Substitutions in a nanobody against bacterial endonuclease III

A glutamate on a helix, with a tyrosine one turn away and nonpolar residues on either side, marked the site studied here on the bacterial DNA repair enzyme endonuclease III. All structures and binding outcomes below were computed, not measured.

Target sequence: MPSPKYPSTVWDVAAALQNRYRDFNHYNLKNPLDELLFIICSTKTGEASYRSTFRSLKETFPTHYQIAEAPAEYIARPIVSGGLSNQKAKSIRELLDIIVEKFGEPTLKPLRKMGDEEAEAFLLSLPGVGKKVARCVLMYSLGRQVFPVDTHCWRIARRLGWVRPTQKDKHCAPRDMDRLQSKIPPELRYSLHVNMISLGREICTPTAPRCDECPVSTWCPKINAH

Starting nanobody: QVQLVESGGGPVEAGGSLRLSCAASGRTSSILRMAWFRQAPGKEREFLSVLYWRFNVASIADSVKGRFTMSRDPAKITVYLQMNGLKPEDTAVYYCAAIQEFSPGPLDSPEQWSDWGQGTQVTVSS

Predicted complex (target, then binder):
């Protein structure tokens, strides 16, 4: 197999971000089905609402068996404050039916015995589950050394010169997510993921990034940052 | 409607065992959950266990965990409560319950359950 080629700055950037942000994250649910449900409830939801929306769902359905029995309209009720509640409830209903059909119960614990590729493939087969969501479940709940790519991670990696977009302007396509993951040593993926989100929210914002305050400015070519 | 008939109650000595049965009949195809409750004299009905029919998974209340288990025979549309290590404080009327329509309320609330059996008496002597 060819040796991986990592950006020359990847270790210095990871260390500086860890010193600044300390691997803090808001999304560390140990149960992988809870993590998946949390992510679905959080979609297109303001930061002030997404924790309370998921808490409301868990209070209404204390066990996964109860939510797996529920018609979509009952699932929608506790998550109405998070927006798109009917769409989210339909997605939850459909994915739970697939999970129960595959494993006999509403659980993702069997993923613990799968390799990363097999587990990712199963999660991707669920309706509404893309590569970023699948990797969030794998990383946060199953401790897998994968790299979920959200808009912050994509923006920062482009500005650092670690990746070039396949389409000049904008989107992180699924192939781009694989390409960026391959640029990051497996052992750094968790730390870089959570700390890039913090950096992207605080300093390396979409418009007018504060590069003079950025802890990785020394190593950053600031490609298309301005 | 679903009709529920409990059986298997009776007198038993402390430390003994009993197996209760609850046979369901009528429109059984829509059963979502079946449960066991009990009611001691002067007390409210106490939740003991639930079986989620679709998944064949039972959950047992903490007060009787380790002593009671719940199971089913799907061919007979019957649930069982196996009670081991019985104590005088287990003396009660034991009720089977079923839900056919989804209800989001608490499992231990008797009003959440649409169908009930007549009950079977269990008397544990010291």
């Amino acid at each position: 197999m060819p040796s991986p080629k990592y950006p020359s700055t990847v270790w210095d950037v990871a260390a500086a971000l860890q010193n600044r942000y300390r691997d803090f994250n808001h999304y560390n649910l140990k149960n992988p089905l809870d993590e998946l449900l949390f992510i679905i409830c959080s979609t297109k939801t303001g930061e002030a609402s997404y924790r309370s929306t998921f808490r409301s769902l868990k209070e209404t359905f204390p066990t996964h068996y109860q939510i797996a029995e529920a018609p979509a309209e009952y699932i929608a009720r506790p998550i109405v404050s998070g927006g798109l509640s009917n769409q989210k409830a339909k997605s939850i209903r459909e994915l739970l039916d697939i999970i129960v059909e595959k494993f006999g119960e509403p659980t993702l614990k069997p993923l613990r015995k799968m390799g990363d590729e097999e587990a990712e493939a199963f999660l991707l087969s669920l309706p509404g589950v893309g590569k970023k969501v699948a990797r969030c479940v794998l990383m946060y709940s199953l401790g897998r050394q994968v790299f979920p790519v959200d808009t912050h991670c994509w923006r920062i990696a482009r500005r650092l010169g670690w990746v070039r977009p396949t389409q000049k302007d904008k989107h992180c396509a699924p192939r781009d997510m694989d390409r960026l993951q391959s640029k990051i040593p497996p052992e750094l993926r968790y730390s870089l993921h959570v700390n890039m989100i913090s950096l992207g929210r605080e300093i390396c914002t979409p418009t007018a990034p504060r590069c003079d305050e950025c802890p990785v400015s020394t190593w950053c070519p600031k490609i298309n940052a301005h | 409607q679903v009709q529920l008939v409990e059986s298997g109650g009776g007198p038993v000595e402390a430390g003994g065992s009993l197996r209760l049965s609850c046979a369901a009949s009528g429109r059984t195809s829509s059963i979502l959950r079946m449960a066991w409750f009990r009611q001691a004299p002067g007390k409210e009905r106490e939740f003991l266990s639930v079986l989620y029919w679709r998944f064949n998974v039972a959950s047992i209340a903490d007060s009787v965990k380790g002593r009671f288990t719940m199971s089913r025979d799907p061919a007979k549309i019957t649930v069982y409560l196996q009670m081991n290590g019985l104590k005088p404080e287990d003396t009660a009327v034991y009720y089977c319950a079923a839900i056919q329509e989804f209800s989001p309320g608490p499992l231990d609330s008797p009003e959440q359950w649409s169908d009930w059996g007549q009950g079977t008496q269990v008397t544990v002597s010291s």

Numbering is sequential along each chain and follows no antibody scheme. The glutamate, target E69, formed a salt bridge with R33 in the binder's CDR1 loop. In CDR2, binder Y52, F55 and V57 gathered around target Y65, while in CDR3, binder F102 and P104 lay against target Y74. Each mutant was built on the running best, initially this design.

The first mutant was F55->M/P104->M. Binder F55 had rested on target Y65, A68, V100 and P106, and P104 on target Y74. Benchmarked against the running best, the variant ranked lower for predicted binding. Both methionines reached the same partners, so flexible chains may have fitted less snugly than the rings they replaced.

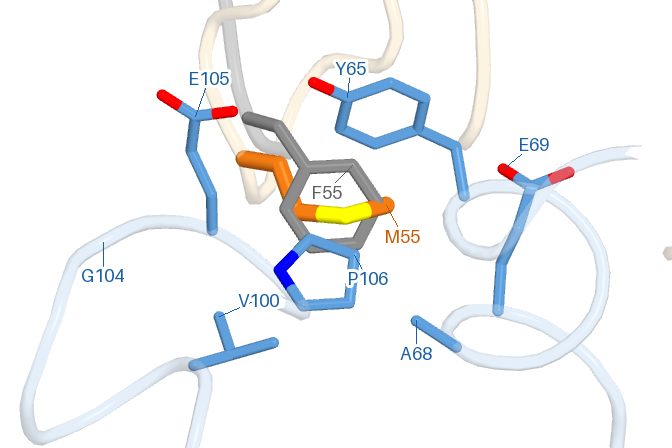
F55->M near target Y65, A68, V100 and P106, with the old side chain gray, the new one orange and target residues blue. Only one of the repeated predictions is pictured each time, with dashes for its possible hydrogen bonds; a bond that most other predictions lack is treated as absent in the text.

In R54->Y/F102->Y, binder R54 had paired with target D97 while lying near the like-charged R93, and F102 had spanned target F61, E69, A70, P71 and Y74. Predicted affinity showed a steep decline from the running best. The mutant could not be placed reliably on the target, leaving no contacts to explain the loss.

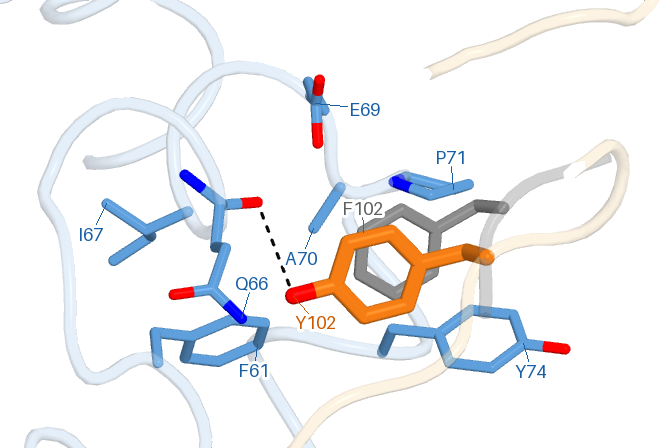
F102->Y among target F61, E69, A70, P71 and Y74.

Y52->F/D108->S removed a hydroxyl from the ring lying on target Y65, Q66 and E69, and a charge from a CDR3 residue with no stable target contact. Engineered into the running best, the pair tightened predicted binding and was carried forward. F52 kept the same neighbors and S108 still had none. Burying a ring without its hydroxyl may have cost less, but neither substitution was tested alone.

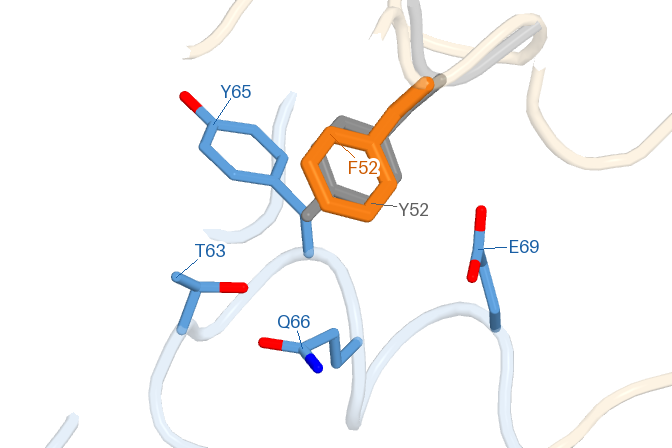
Y52->F beside target T63, Y65, Q66 and E69.

F55->V/V57->G shrank two CDR2 residues that met target Y65, the first also covering A68, V100 and P106. In this binder, the substitutions sharply reduced modelled binding. V55 reached only target Y65 and V100, and G57 scarcely grazed Y65, suggesting that too much nonpolar contact had been given up.

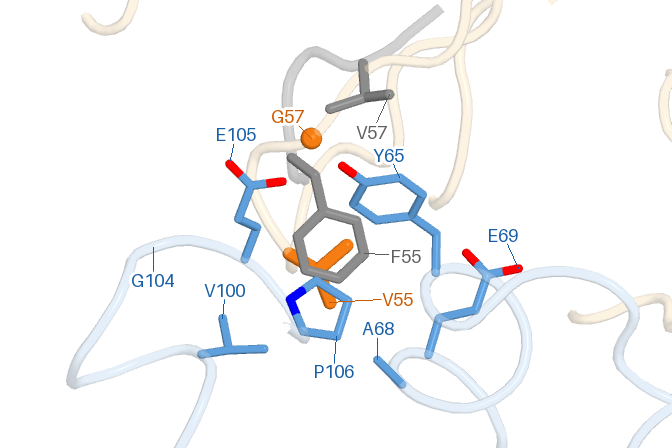
F55->V/V57->G beside target Y65, A68, V100 and P106.

R33->K/V57->I exchanged the arginine paired with target E69 and the valine on target Y65 for close relatives. The change decreased the binder's predicted affinity. K33 retained the salt bridge and I57 still met target Y65, so the contacts did not explain the result.

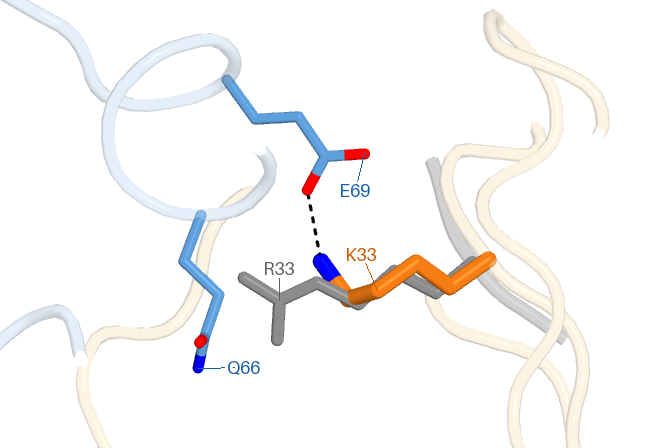
R33->K beside target Q66 and E69.

L32->H/L107->Q replaced a CDR1 leucine that brushed target E69 and a CDR3 leucine that, in the running best, leaned on target Q66. When modelled, the pair appeared to impair binding. H32 and Q107 kept those contacts, and the greater cost of stripping water from polar side chains was one possible cause.

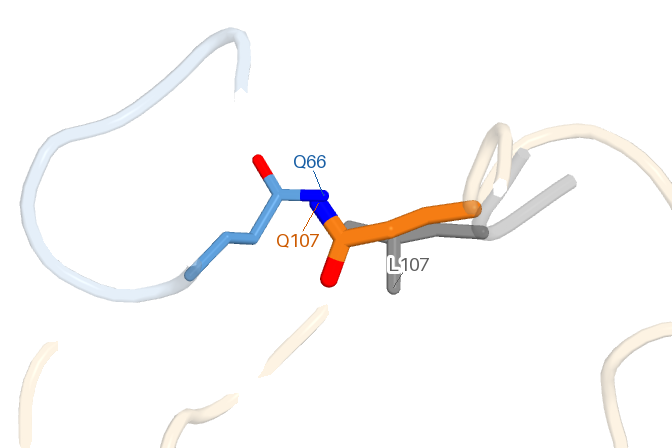
L107->Q beside target Q66.

L32->N/P104->S again altered the leucine skimming target E69, along with the proline on target Y74. Against the running best, this variant ranked lower for computed binding. N32 remained marginal, while S104 touched target F61 instead of Y74. Proline restricts the backbone, so its removal may have loosened CDR3.

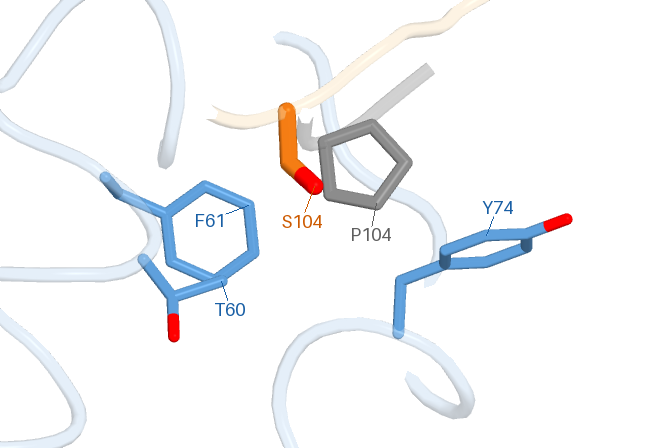
P104->S near target T60, F61 and Y74.

L32->R/R54->V/F102->W involved all three loops. Binder L32 had grazed target E69, R54 now sat near target R93 without its earlier salt bridge, and F102 covered the patch between target F61 and Y74. The affinity prediction was a decline from the running best. R32 hardly reached target E69, V54 had no lasting partner, and W102 kept the phenylalanine's neighbors. Tryptophan may have been too bulky, though its effect was not isolated.

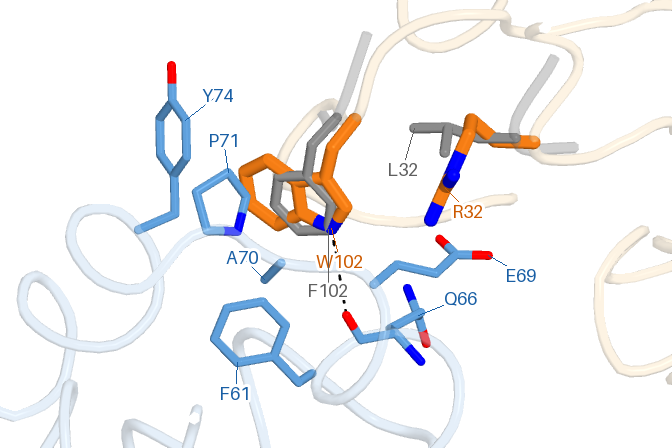
L32->R/F102->W near target F61, E69, P71 and Y74.

F55->L/V57->T/L107->K changed the ring between target Y65 and V100, the valine on target Y65 and the leucine on target Q66. Introduced into the running best, these substitutions greatly loosened predicted binding. No dependable arrangement of the complex emerged, so any loss of nonpolar packing could only be guessed at.

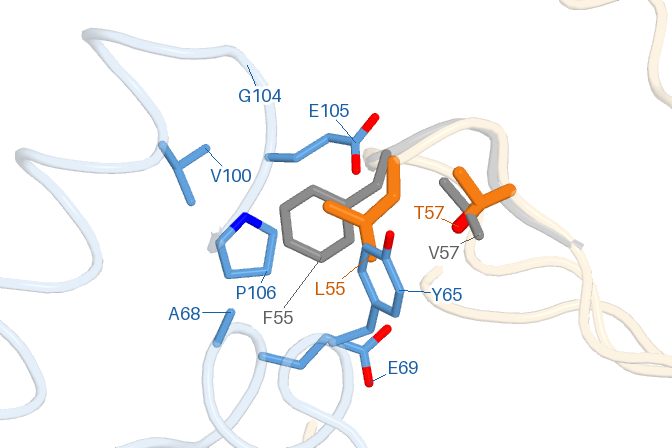
F55->L/V57->T laid onto the earlier design's pose, near target Y65, A68, V100 and P106.

F52->L/F55->L/V57->I placed aliphatic side chains at all three binder positions around target Y65. In this binder, they reduced computed binding by a wide margin. Both leucines lost target Y65, although I57 kept it, and binder P104 and L107 left target Y74 and Q66. Binder R54 gained a salt bridge to target D97 and a hydrogen bond to the backbone of A68. The nanobody seemed to have shifted, suggesting that the two rings had helped to position it.

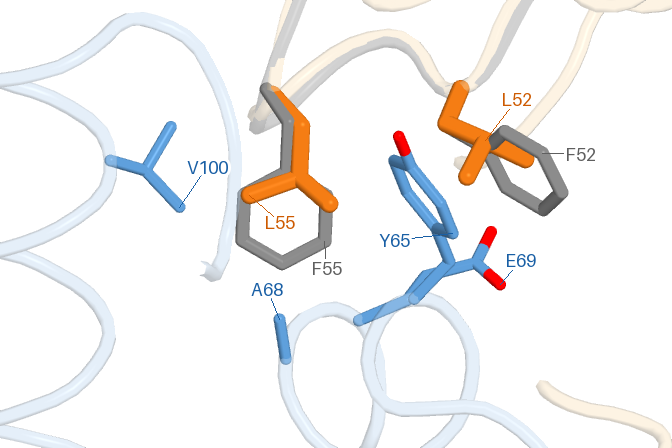
F52->L/F55->L near target Y65, A68, E69 and V100, with the old binder laid onto the new pose.

F55->Y/F102->E added a hydroxyl to the ring on target Y65, A68, V100 and P106, and replaced the ring beside target E69 and P71 with an acid. The change decreased expected affinity. Y55 gained target E105 but lost A68, while E102 lost target P71 and brought its negative charge close to E69. Repulsion plausibly contributed.

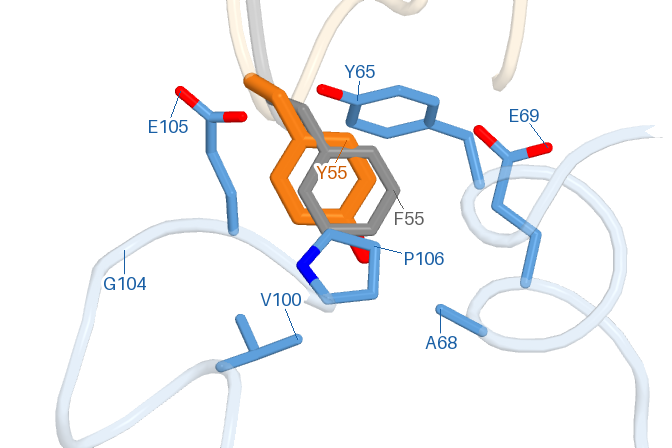
F55->Y beside target Y65, A68, V100, E105 and P106.

R33->H/F55->G/L107->H replaced the salt bridge partner of target E69, the ring reaching target V100 and the leucine against target Q66. In the model, this combination appeared to impair binding severely. Its position on the target was too uncertain to interpret, but glycine has no side chain to pack, and a mostly neutral histidine would probably pair poorly with glutamate.

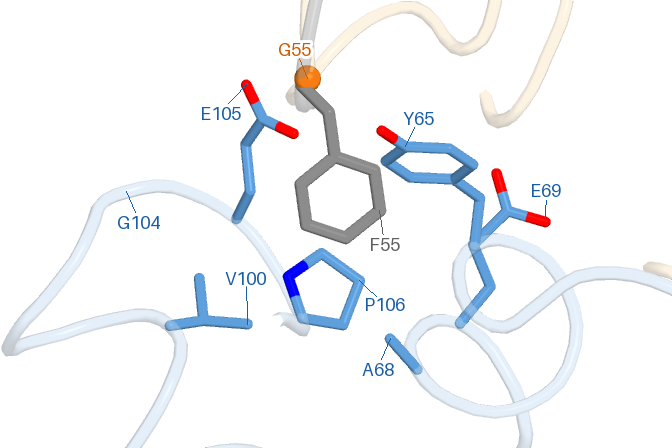
F55->G laid onto the earlier design's pose, near target Y65, A68, V100 and P106.

V57->Q/G105->L/P110->Q changed the valine on target Y65 and two CDR3 residues lacking steady target contacts. Benchmarked against the running best, the variant ranked higher for predicted binding and took its place. Q57 still lay on target Y65, L105 and Q110 found no consistent partner, and binder L32 now settled against target E69. An indirect adjustment of the loops was possible, but no single substitution could be credited.

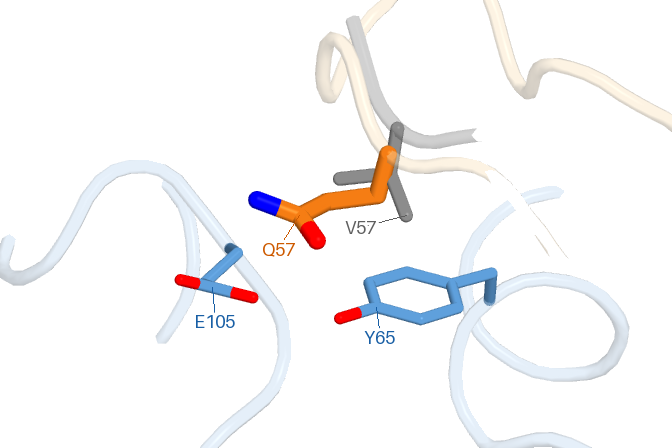
V57->Q beside target Y65 and E105.

R33->K/F52->H/L107->E altered the arginine paired with target E69, the ring over target Y65, Q66 and E69, and the leucine on target Q66. Computed affinity declined from the new running best. H52 formed a hydrogen bond to target E69, which binder F55 now also touched, but K33 lost the salt bridge, H52 left target Q66 and E107 only skimmed it. The gains apparently did not cover the losses.

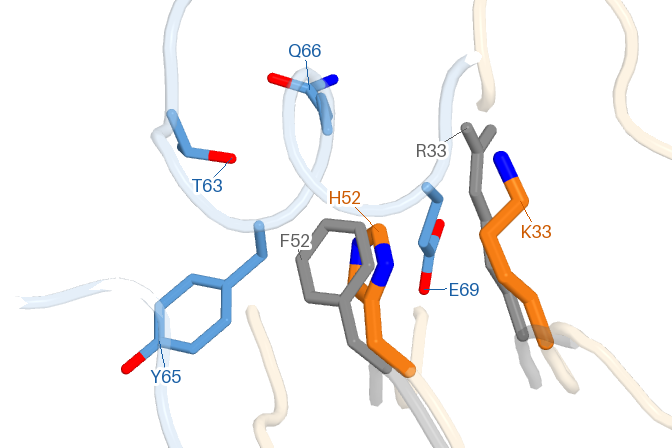
R33->K/F52->H near target T63, Y65, Q66 and E69.

F55->M/Q57->N replaced the ring that now covered target Y65, A68, V100, E105 and P106, and shortened the glutamine on Y65. Built into the running best, the pair loosened modelled binding. M55 traded target E105 for E69, and N57 added a hydrogen bond to target Y65. As in the first mutant, methionine may have been a poor stand-in for a flat ring.

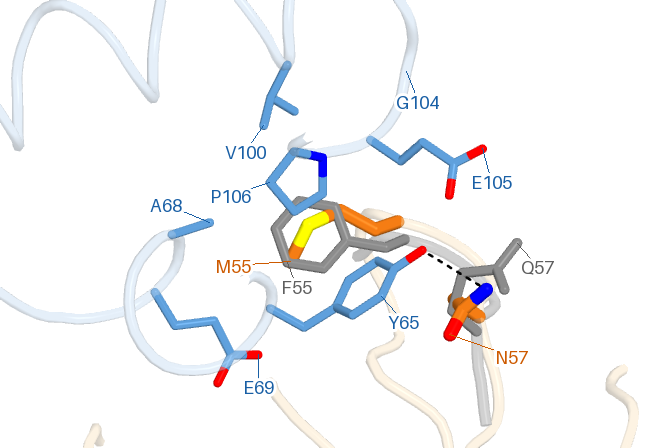
F55->M/Q57->N beside target Y65, A68, E69, V100 and P106.

In L32->K/F52->V, binder L32 had rested on target E69, and F52 on target Y65, Q66 and E69. The substitutions strongly reduced predicted binding. K32 made only glancing contact with target E69 despite its opposite charge, V52 barely reached Y65 and E69, and binder L107 lost target Q66. Valine was probably too short to fill the ring's space.

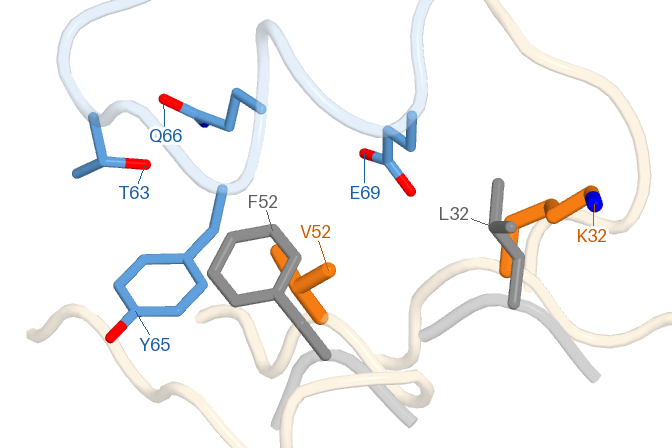
L32->K/F52->V near target T63, Y65, Q66 and E69.

Q57->V/S114->D returned the residue on target Y65 to valine and put an acid at a CDR3 position with no regular target contact. The change left predicted affinity about the same, and the running best was kept. V57 lay on target Y65 and D114 found no partner. Unless the two effects cancelled, glutamine mattered little, hinting that the earlier gain involved binder L105 or Q110.

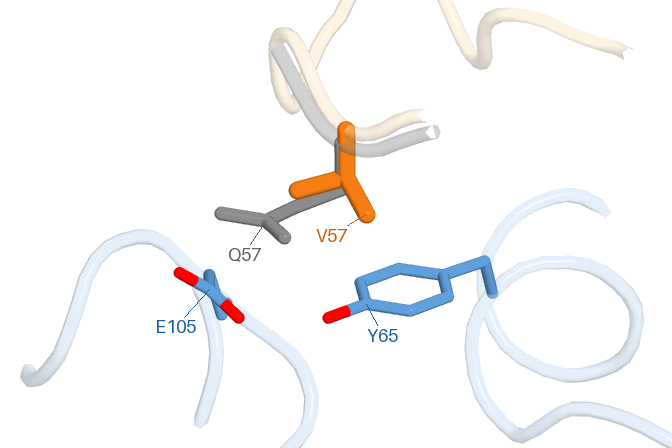
Q57->V beside target Y65 and E105.

The best design overall carried Y52->F/V57->Q/G105->L/D108->S/P110->Q. It ranked far above the start for predicted binding, with moderate confidence in its modelled interface.

Final sequence: QVQLVESGGGPVEAGGSLRLSCAASGRTSSILRMAWFRQAPGKEREFLSVLFWRFNQASIADSVKGRFTMSRDPAKITVYLQMNGLKPEDTAVYYCAAIQEFSPLPLSSQEQWSDWGQGTQVTVSS

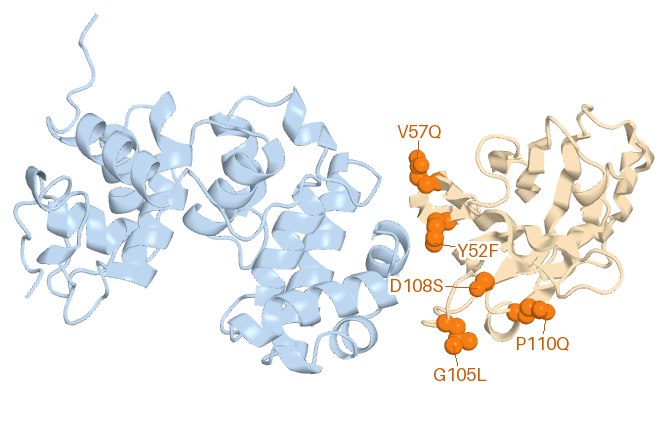
The whole final complex, with the target pale blue, the binder pale orange and side chains that differ from the start as orange spheres.

For this target, the predictions favored three binder phenylalanines: F52 over target Y65, Q66 and E69, F55 between target Y65, A68, V100 and P106, and F102 across target F61, E69, A70, P71 and Y74. Around them, they favored arginine at binder position 33 to pair with target E69, leucines at 32 and 107 against target E69 and Q66, and proline at 104 against target Y74. Binder position 57 accepted valine or glutamine on target Y65. Both gains included CDR3 substitutions with no steady target contact, so such positions deserved attention too.

Because every mutant combined substitutions, these preferences remained inferences. The predictions went against designs that replaced the phenylalanines, especially with smaller side chains, gave up R33 or P104, made the contacting leucines polar or charged, or set an acid beside target E69. They favored preserving broad aromatic packing over trading it for an extra hydrogen bond.